The target is the N-terminal domain of a glutathione S-transferase from Gammaproteobacteria.

Target sequence: MATSPQNPAVVTRDDQEQEQVDRETDNLALYYYDTCPFCIRVLRTIERLRLKIELRDIRRVPAYREQLLQGGGSSTVPCLLIQKDDGSLDWLYESDAIMGYLEDRFA

Starting nanobody, numbered sequentially: EVQLVESGGGLVQPGGSLRLSCAASGFTSSIDFMGWFRQAPGQEREFVALIDLIEDFADYEDSAKGRFTISRDNAKNTVYLQMNSLKPEDTGVYFCAAVTGSGGSRDDFNYWGQGTQVTVSS

Co-folded model of the target and the binder:
């Protein structure tokens, strides 16, 4: 797989660090579709940060589109669903905001 | 005033190659992505490839991986699709598309060219 010379390198972690990160992403799900340009930017960030985030394709699974619309208020993608410690849900829209959140938390 | 103009389509035998070009003009803001879609008669428009002009990254539909390469000419605001090992299934009208803006809530390409015909036939 070729990378652009201007893209940051994939994050490296030891096994213990990676296990912790993988537990900490259990509270996240990404609503997307696979040809959405801004979704692809988010997916590349997820890959670079080596995150395991549940992917919910709104075009392959109509129920995901309904969840997104009813829960978040808009069927726009990408949207990151964040389950908070108290069980409440944050619906984070906008690719720049999503990438910033992931970088701040996991980079 | 905003235009995407495709060229380079034609008739080619299976296994052959074509290079499509898409020239963008009239844009007043940065183009974030350019891409290629194709449409066979009686079928829906299908994603083929995109290039992220800001992060300099390319992505492809599964059937195009290993055969097609999307690239750019930074000086000319032009994107190319090199298509190798062409198959009859690649036949269709190929459209150039573009997206402007960053971090947006837009979920699809919002500028489109008129298309160029690609026919792969013996």
């Amino acid at each position: 797989m070729a990378t652009s010379p201007q893209n940051p390198a994939v994050v490296t972690r030891d096994d213990q660090e990676q296990e912790q990160v993988d537990r900490e992403t259990d509270n996240l799900a990404l609503y997307y579709y696979d040809t959405c340009p801004f979704c692809i930017r988010v997916l590349r960030t997820i890959e670079r940060l080596r995150l395991k985030i549940e992917l919910r394709d709104i075009r392959r699974v109509p129920a995901y589109r309904e969840q997104l619309l009813q829960g978040g208020g808009s069927s726009t993608v990408p949207c990151l669903l964040i389950q908070k410690d108290d069980g409440s849900l944050d619906w984070l829209y906008e690719s720049d905001a999503i990438m910033g959140y992931l970088e701040d938390r996991f980079a | 005033e905003v235009q995407l103009v495709e060229s380079g389509g034609g008739l080619v035998q299976p296994g052959g190659s074509l290079r499509l070009s898409c020239a963008a003009s009239g844009f007043t803001s940065s183009i974030d992505f350019m891409g290629w879609f194709r449409q066979a008669p009686g079928q829906e428009r299908e994603f083929v490839a995109l290039i992220d002009l800001i992060e300099d990254f390319a992505d492809y539909e599964d059937s195009a991986k290993g055969r097609f390469t999307i690239s750019r000419d930074n000086a000319k605001n032009t994107v190319y699709l090199q298509m190798n090992s062409l198959k009859p299934e690649d036949t269709g009208v190929y459209f150039c598309a573009a997206v402007t803006g960053s971090g947006g809530s837009r979920d699809d390409f919002n500028y489109w060219g008129q298309g160029t015909q690609v026919t792969v036939s013996s």

All structures and outcomes here come from computation, not from experiment.

Round 1 changes the binder's Gly104 to Tyr in CDR3, where the glycine only grazes target Glu94. With this substitution, the binder is predicted to match the starting design, which remains the running best. The tyrosine finds no steady partner, while binder Ser105 and Asp107 stop packing against target Thr76 and Tyr33, respectively, suggesting that those contacts matter little.

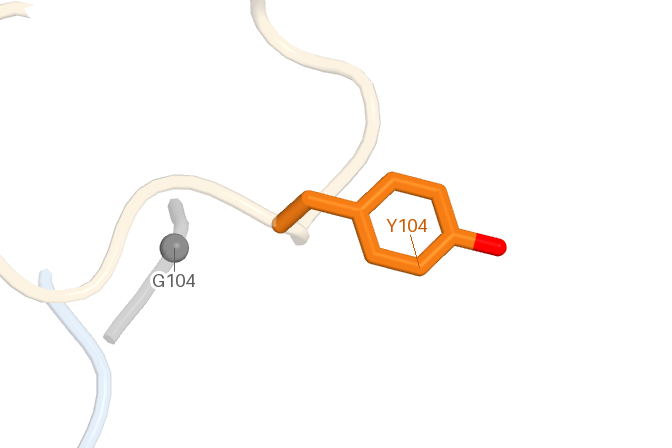
Gly104 to Tyr, with the old binder laid onto the new pose, the old residue gray and the new orange; target residues, blue elsewhere, are too distant to draw. Only one of the repeated predictions is pictured each time, with dashes for its possible hydrogen bonds; the text follows the consensus of the predictions, so the two can differ.

Round 2 changes Phe57 to Val in CDR2, where the ring rests against Ile40 and Arg44 on a target helix. The prediction is a worse binder, and phenylalanine stays. Valine reaches Arg44 but not Ile40, and binder Asp52 gains a salt bridge to Arg44. The short side chain probably gives up packing without offering a polar interaction of its own.

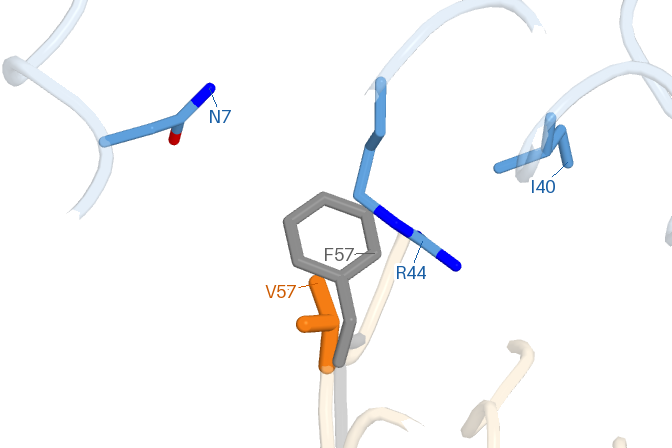
Phe57 to Val, with target Asn7, Ile40 and Arg44.

Round 3 changes Asp59 to Thr in CDR2, where the aspartate lightly brushes target Ile40. The binder's modelled hold tightens, and this becomes the running best. Threonine packs against Ile40, although binder Ser105 loses its packing with target Thr76. A neutral side chain with a methyl group likely suits isoleucine better than a carboxylate, which prefers water.

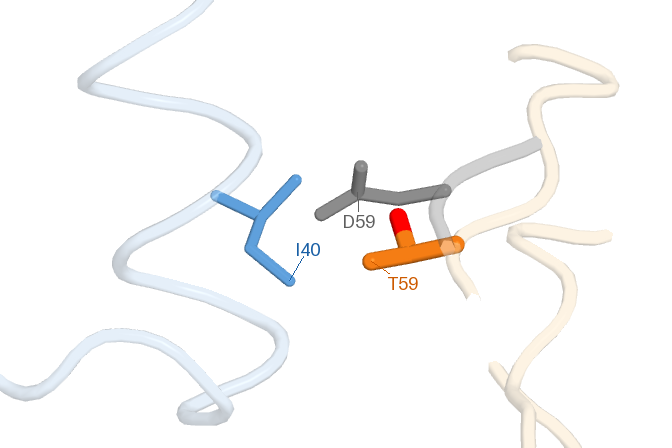
Asp59 to Thr, with target Ile40.

Round 4 changes Asp107 to Trp in CDR3. The aspartate has a backbone hydrogen bond to target Tyr33 and lies against target Val77. The computed verdict is an impaired binder, so the substitution is dropped. Tryptophan keeps both interactions and adds packing with target Tyr33 and Thr76. These contacts do not explain the loss, a reminder that touching more of the target need not help.

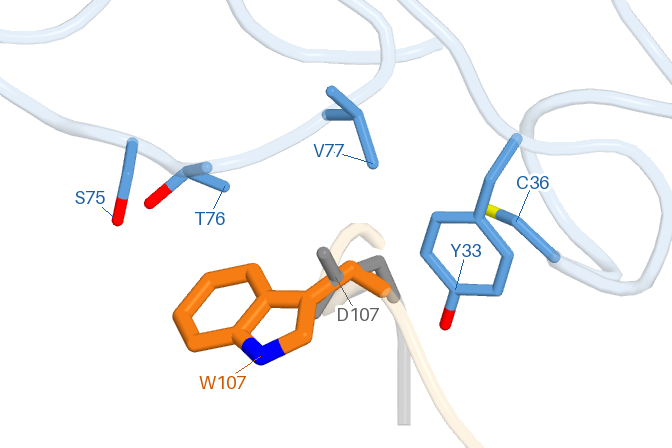
Asp107 to Trp, with target Tyr33, Thr76 and Val77.

Round 5 pairs Phe57 to Gln with Ser105 to Thr. Phe57 packs against target Ile40 and Arg44, while Ser105 in CDR3 skims target Thr76, Val77, Pro78, Glu94 and Ser95. The variant is predicted to match the running best and is not kept. Gln57 leaves Ile40 but packs against Arg44 and hydrogen bonds to it, perhaps compensating for the ring. Thr105 only grazes Thr76, and binder Leu50 settles against target Pro37.

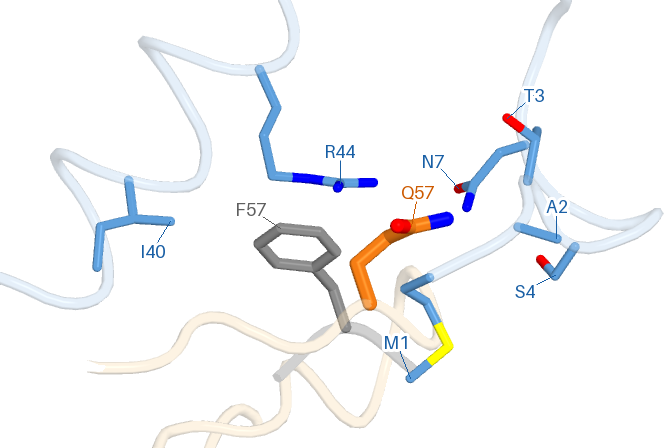
Phe57 to Gln, with target residues including Ile40 and Arg44.

Round 6 changes Gly103 to Tyr in CDR3, where the glycine is in marginal contact with target Glu94. The prediction is a neutral change, and glycine stays. The tyrosine packs against Glu94, but a ring beside a charged loop residue probably gains little.

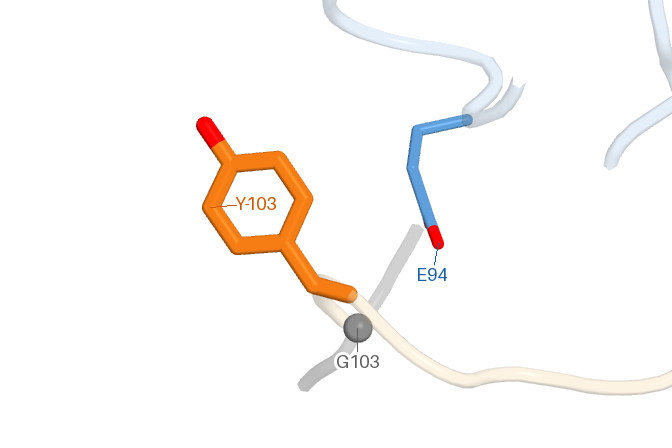
Gly103 to Tyr, with target Glu94.

Round 7 changes Asp107 to Glu, lengthening the residue that contacts target Tyr33 and Val77. The modelled hold is essentially unchanged, and aspartate stays. Glutamate only brushes Tyr33, losing the backbone hydrogen bond and the Val77 packing. Those contacts seem dispensable, and the contrast with tryptophan suggests that negative charge or modest size matters more.

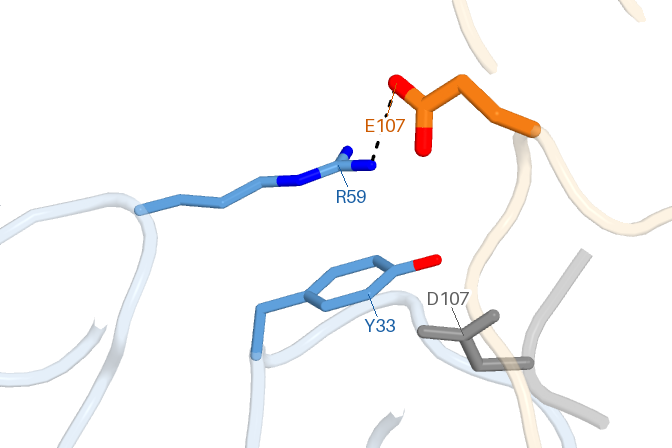
Asp107 to Glu, with the old binder laid onto the new pose beside target Tyr33 and Arg59.

Round 8 combines Phe33 to Ile in CDR1 with Ile54 to Ser in CDR2. Phe33 sits against target Pro37, Phe38 and Arg41, while Ile54 grazes target Gln6 and Arg41. The computed verdict is an impaired binder, and both are discarded. Ile33 retains only Pro37, and Ser54 hardly reaches Arg41. Elsewhere the binder gains contacts with target Ser4 and Pro5. Lost aromatic packing is the likelier cause, though the substitutions are not tested separately.

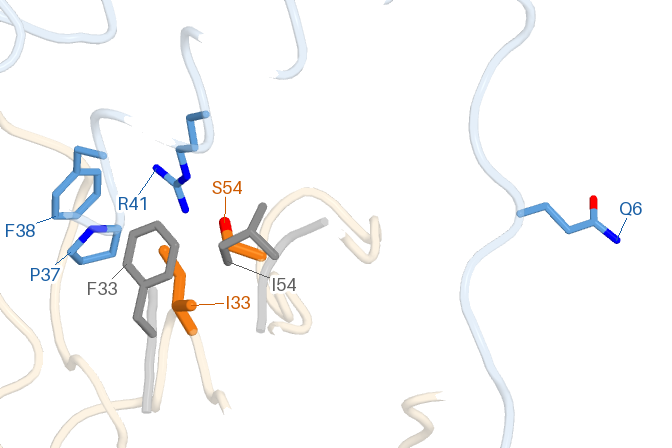
Phe33 to Ile and Ile54 to Ser, with target Gln6, Pro37, Phe38 and Arg41.

Round 9 combines Asp32 to Asn in CDR1 with Ile54 to Leu. Asp32 packs against target Arg41 and forms a salt bridge with it, while Ile54 skims that arginine and target Gln6. With both substitutions, the binder is expected to equal the running best, so neither is carried forward. Asn32 hydrogen bonds to Arg41 and rests on target Phe38. Leu54 packs against target Pro5 and Arg41, with a backbone hydrogen bond to target Ser4, and binder Leu50 meets target Pro37. These gains may balance the lost salt bridge.

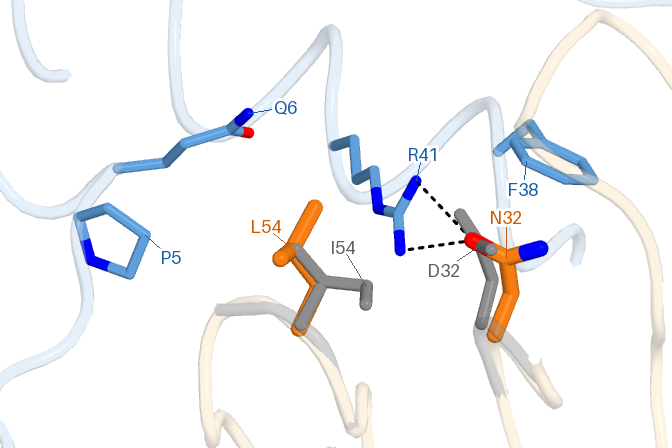
Ile54 to Leu and Asp32 to Asn, with target Pro5, Gln6, Phe38 and Arg41.

Round 10 changes Thr100 to Val in CDR3, at the fringe of target Phe38. The prediction is a neutral change, and threonine stays. Valine makes no lasting target contact, so replacing the hydroxyl with a methyl probably has little bearing on the interface.

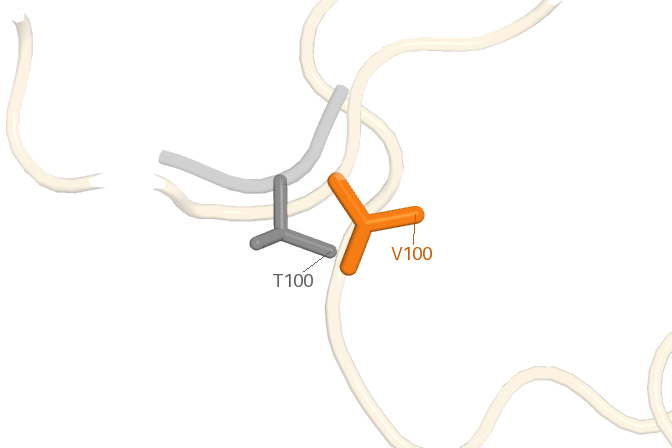
Thr100 to Val, with no target residue near enough to draw.

Round 11 changes Glu55 to Gln in CDR2. The glutamate lies against target Arg41 and forms a salt bridge with target Arg44. The predicted hold stays about the same, and glutamate is retained. Glutamine keeps the packing and hydrogen bonds to Arg44, while binder Leu50 gains contact with target Pro37. A neutral polar partner apparently suffices here.

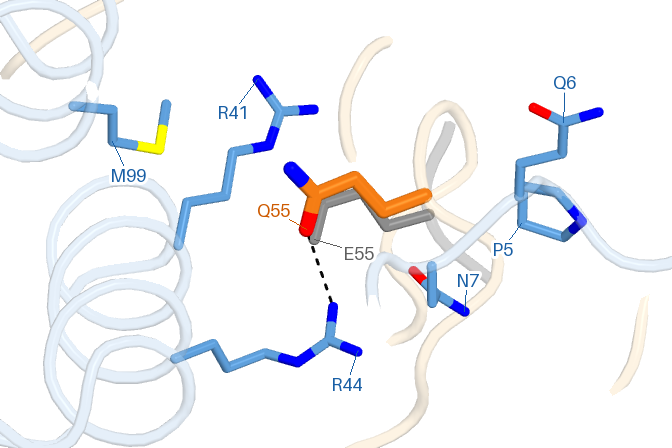
Glu55 to Gln, with target residues including Arg41 and Arg44.

Round 12 pairs Phe33 to Trp with Ser105 to His. Phe33 packs against target Pro37, Phe38 and Arg41, and Ser105 sits loosely by target Thr76 through Pro78, Glu94 and Ser95. The computed verdict is a severely impaired binder, and the pair is rejected. No reliable pose emerges, so new contacts cannot be assigned. Either larger ring might crowd its site, but neither can be singled out.

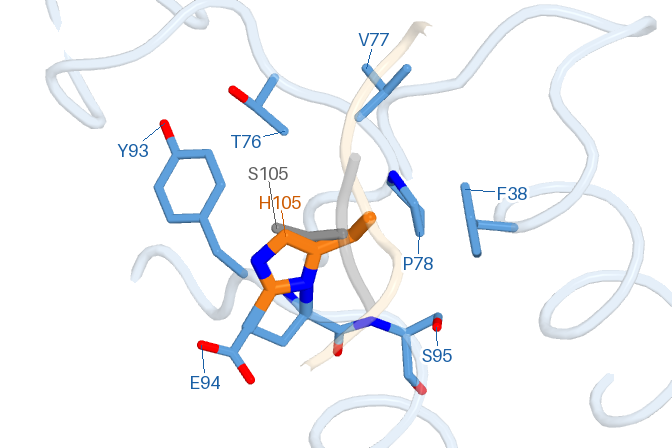
Ser105 to His, with target residues including Phe38, Pro78, Glu94 and Ser95.

Round 13 pairs Asp32 to Asn with Ser105 to Asp. Asp32 has its salt bridge to target Arg41, and Ser105 only skims the patch around target Pro78 and Glu94. With both in place, the binder is predicted to outperform the running best, and replaces it. Asn32 hydrogen bonds to Arg41. Asp105 packs against target Phe38, Pro78, Glu94 and Ser95, makes a backbone hydrogen bond to Glu94, and hydrogen bonds to the backbone and side chain of Ser95. These bonds plausibly outweigh repulsion from Glu94. Binder Leu50 also gains packing with target Pro37, while binder Glu55 loses its salt bridge to target Arg44.

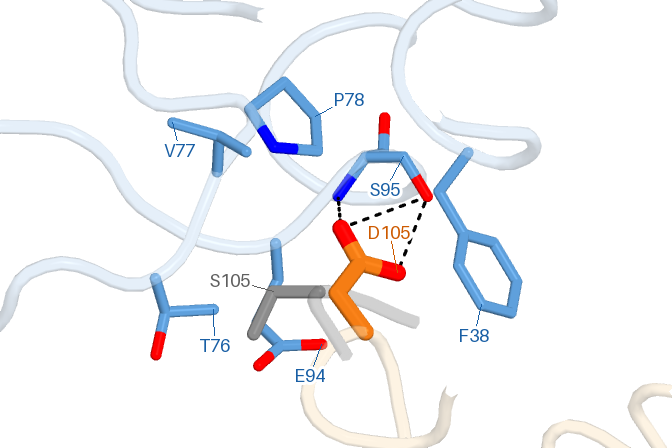
Ser105 to Asp, with target residues including Phe38, Pro78, Glu94 and Ser95.

Round 14 changes Asp105 to Ser, retaining Asn32 while replacing the residue bonded to target Glu94 and Ser95. The prediction is a worse binder, so aspartate stays. The pose shifts, serine only grazes target Thr76, Val77 and Glu94, and binder Glu55 switches its salt bridge from target Arg41 to Arg44. This reversal isolates Asp105 as a contributor to the previous gain, probably through its hydrogen bonds and closer fit.

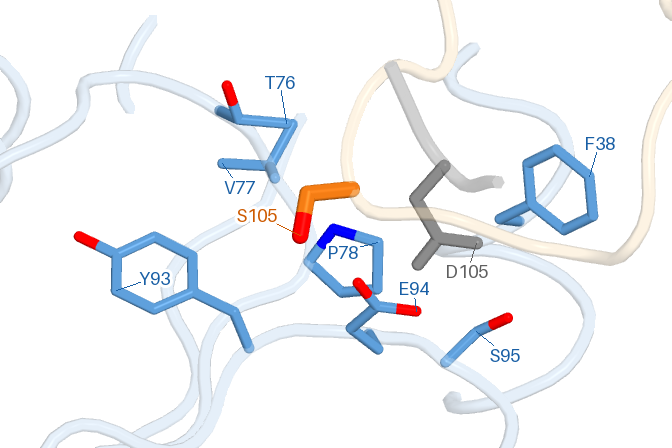
Asp105 to Ser, with target residues including Thr76, Val77, Glu94 and Ser95.

Round 15 changes Phe57 to Asp, where the ring now contacts target Ile40, Arg41 and Arg44. The variant is predicted to match the running best and is not adopted. Asp57 packs only against Arg44, to which binder Ala58 (through a backbone bond) and Thr59 now hydrogen bond. Thr59 leaves Ile40, and at Arg41 binder Ile54 gains packing as Glu55 loses its salt bridge. As with glutamine, polar interactions around Arg44 may make up for the ring.

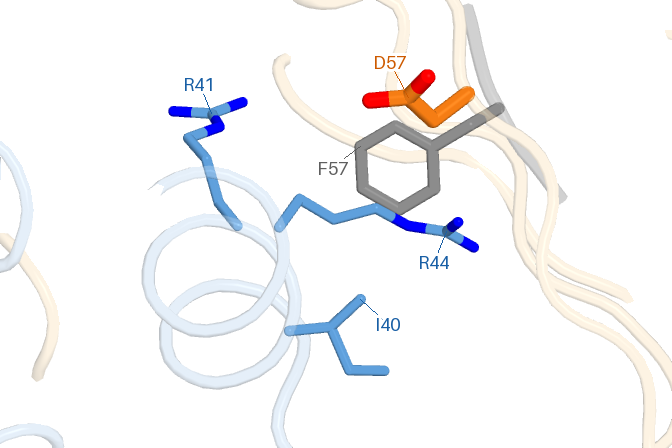
Phe57 to Asp, with target Ile40, Arg41 and Arg44.

Round 16 combines Phe33 to Leu with Phe109 to Leu in CDR3. Both rings rest on target Pro37, and Phe33 also meets target Phe38 and Arg41. The computed verdict is an impaired binder, and both phenylalanines stay. Leu33 loses Phe38, and Leu109 has no steady contact. The pose shifts, exchanging some framework contacts for others and costing binder Asn32 its hydrogen bond and Glu55 its packing with Arg41. The rings likely help seat the binder, though their individual shares are unresolved.

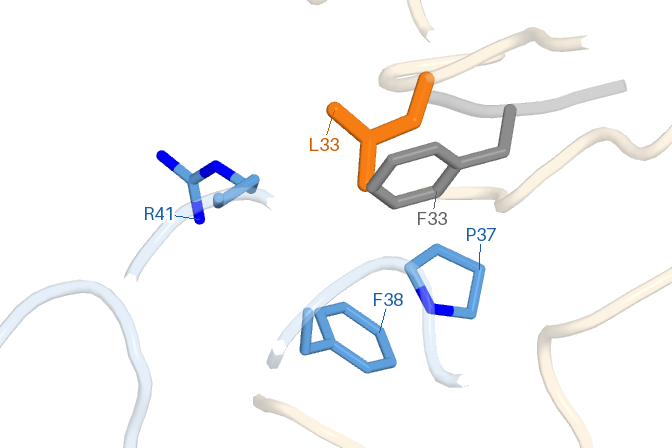
Phe33 to Leu, with target Pro37, Phe38 and Arg41.

The best design overall comes from round 13 and carries Asp32 to Asn, Asp59 to Thr and Ser105 to Asp. It is predicted to bind far better than the start, with moderate confidence in the modelled interface.

Final sequence: EVQLVESGGGLVQPGGSLRLSCAASGFTSSINFMGWFRQAPGQEREFVALIDLIEDFATYEDSAKGRFTISRDNAKNTVYLQMNSLKPEDTGVYFCAAVTGSGGDRDDFNYWGQGTQVTVSS

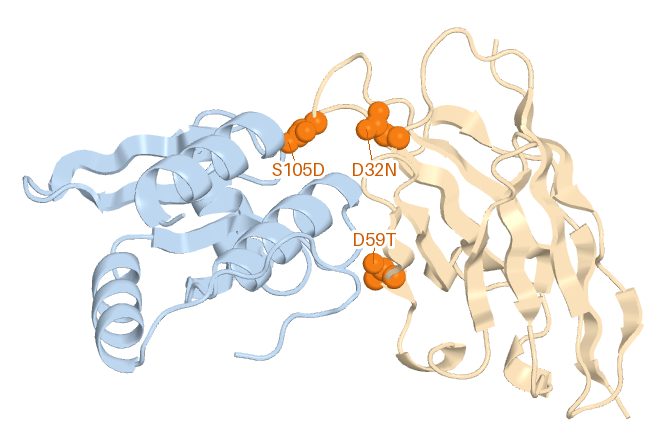
The final complex, with the target pale blue, the binder pale orange and the side chains that differ from the start as orange spheres.

The predictions favor a binder that covers the target's helical face at Pro37, Phe38 and Ile40 with largely nonpolar groups. Binder Phe33 appears central, supported by Leu50, Val99 and Phe109, with framework Phe47 on target Thr35. At binder position 59, threonine is preferred to aspartate beside Ile40. Target Arg41 takes polar or acidic partners at binder positions 32, 52 and 55, with amides tolerated at 32 and 55. Binder position 57 accepts phenylalanine or a polar residue suited to target Arg44, and position 105 favors an aspartate that hydrogen bonds to target Ser95.

The predictions argue against valine at 57 and tryptophan at 107. They also caution against replacing Phe33, since every variant lacking it fares worse, although each carries a second substitution. Tyrosine at 103 or 104 and valine at 100 bring no predicted benefit.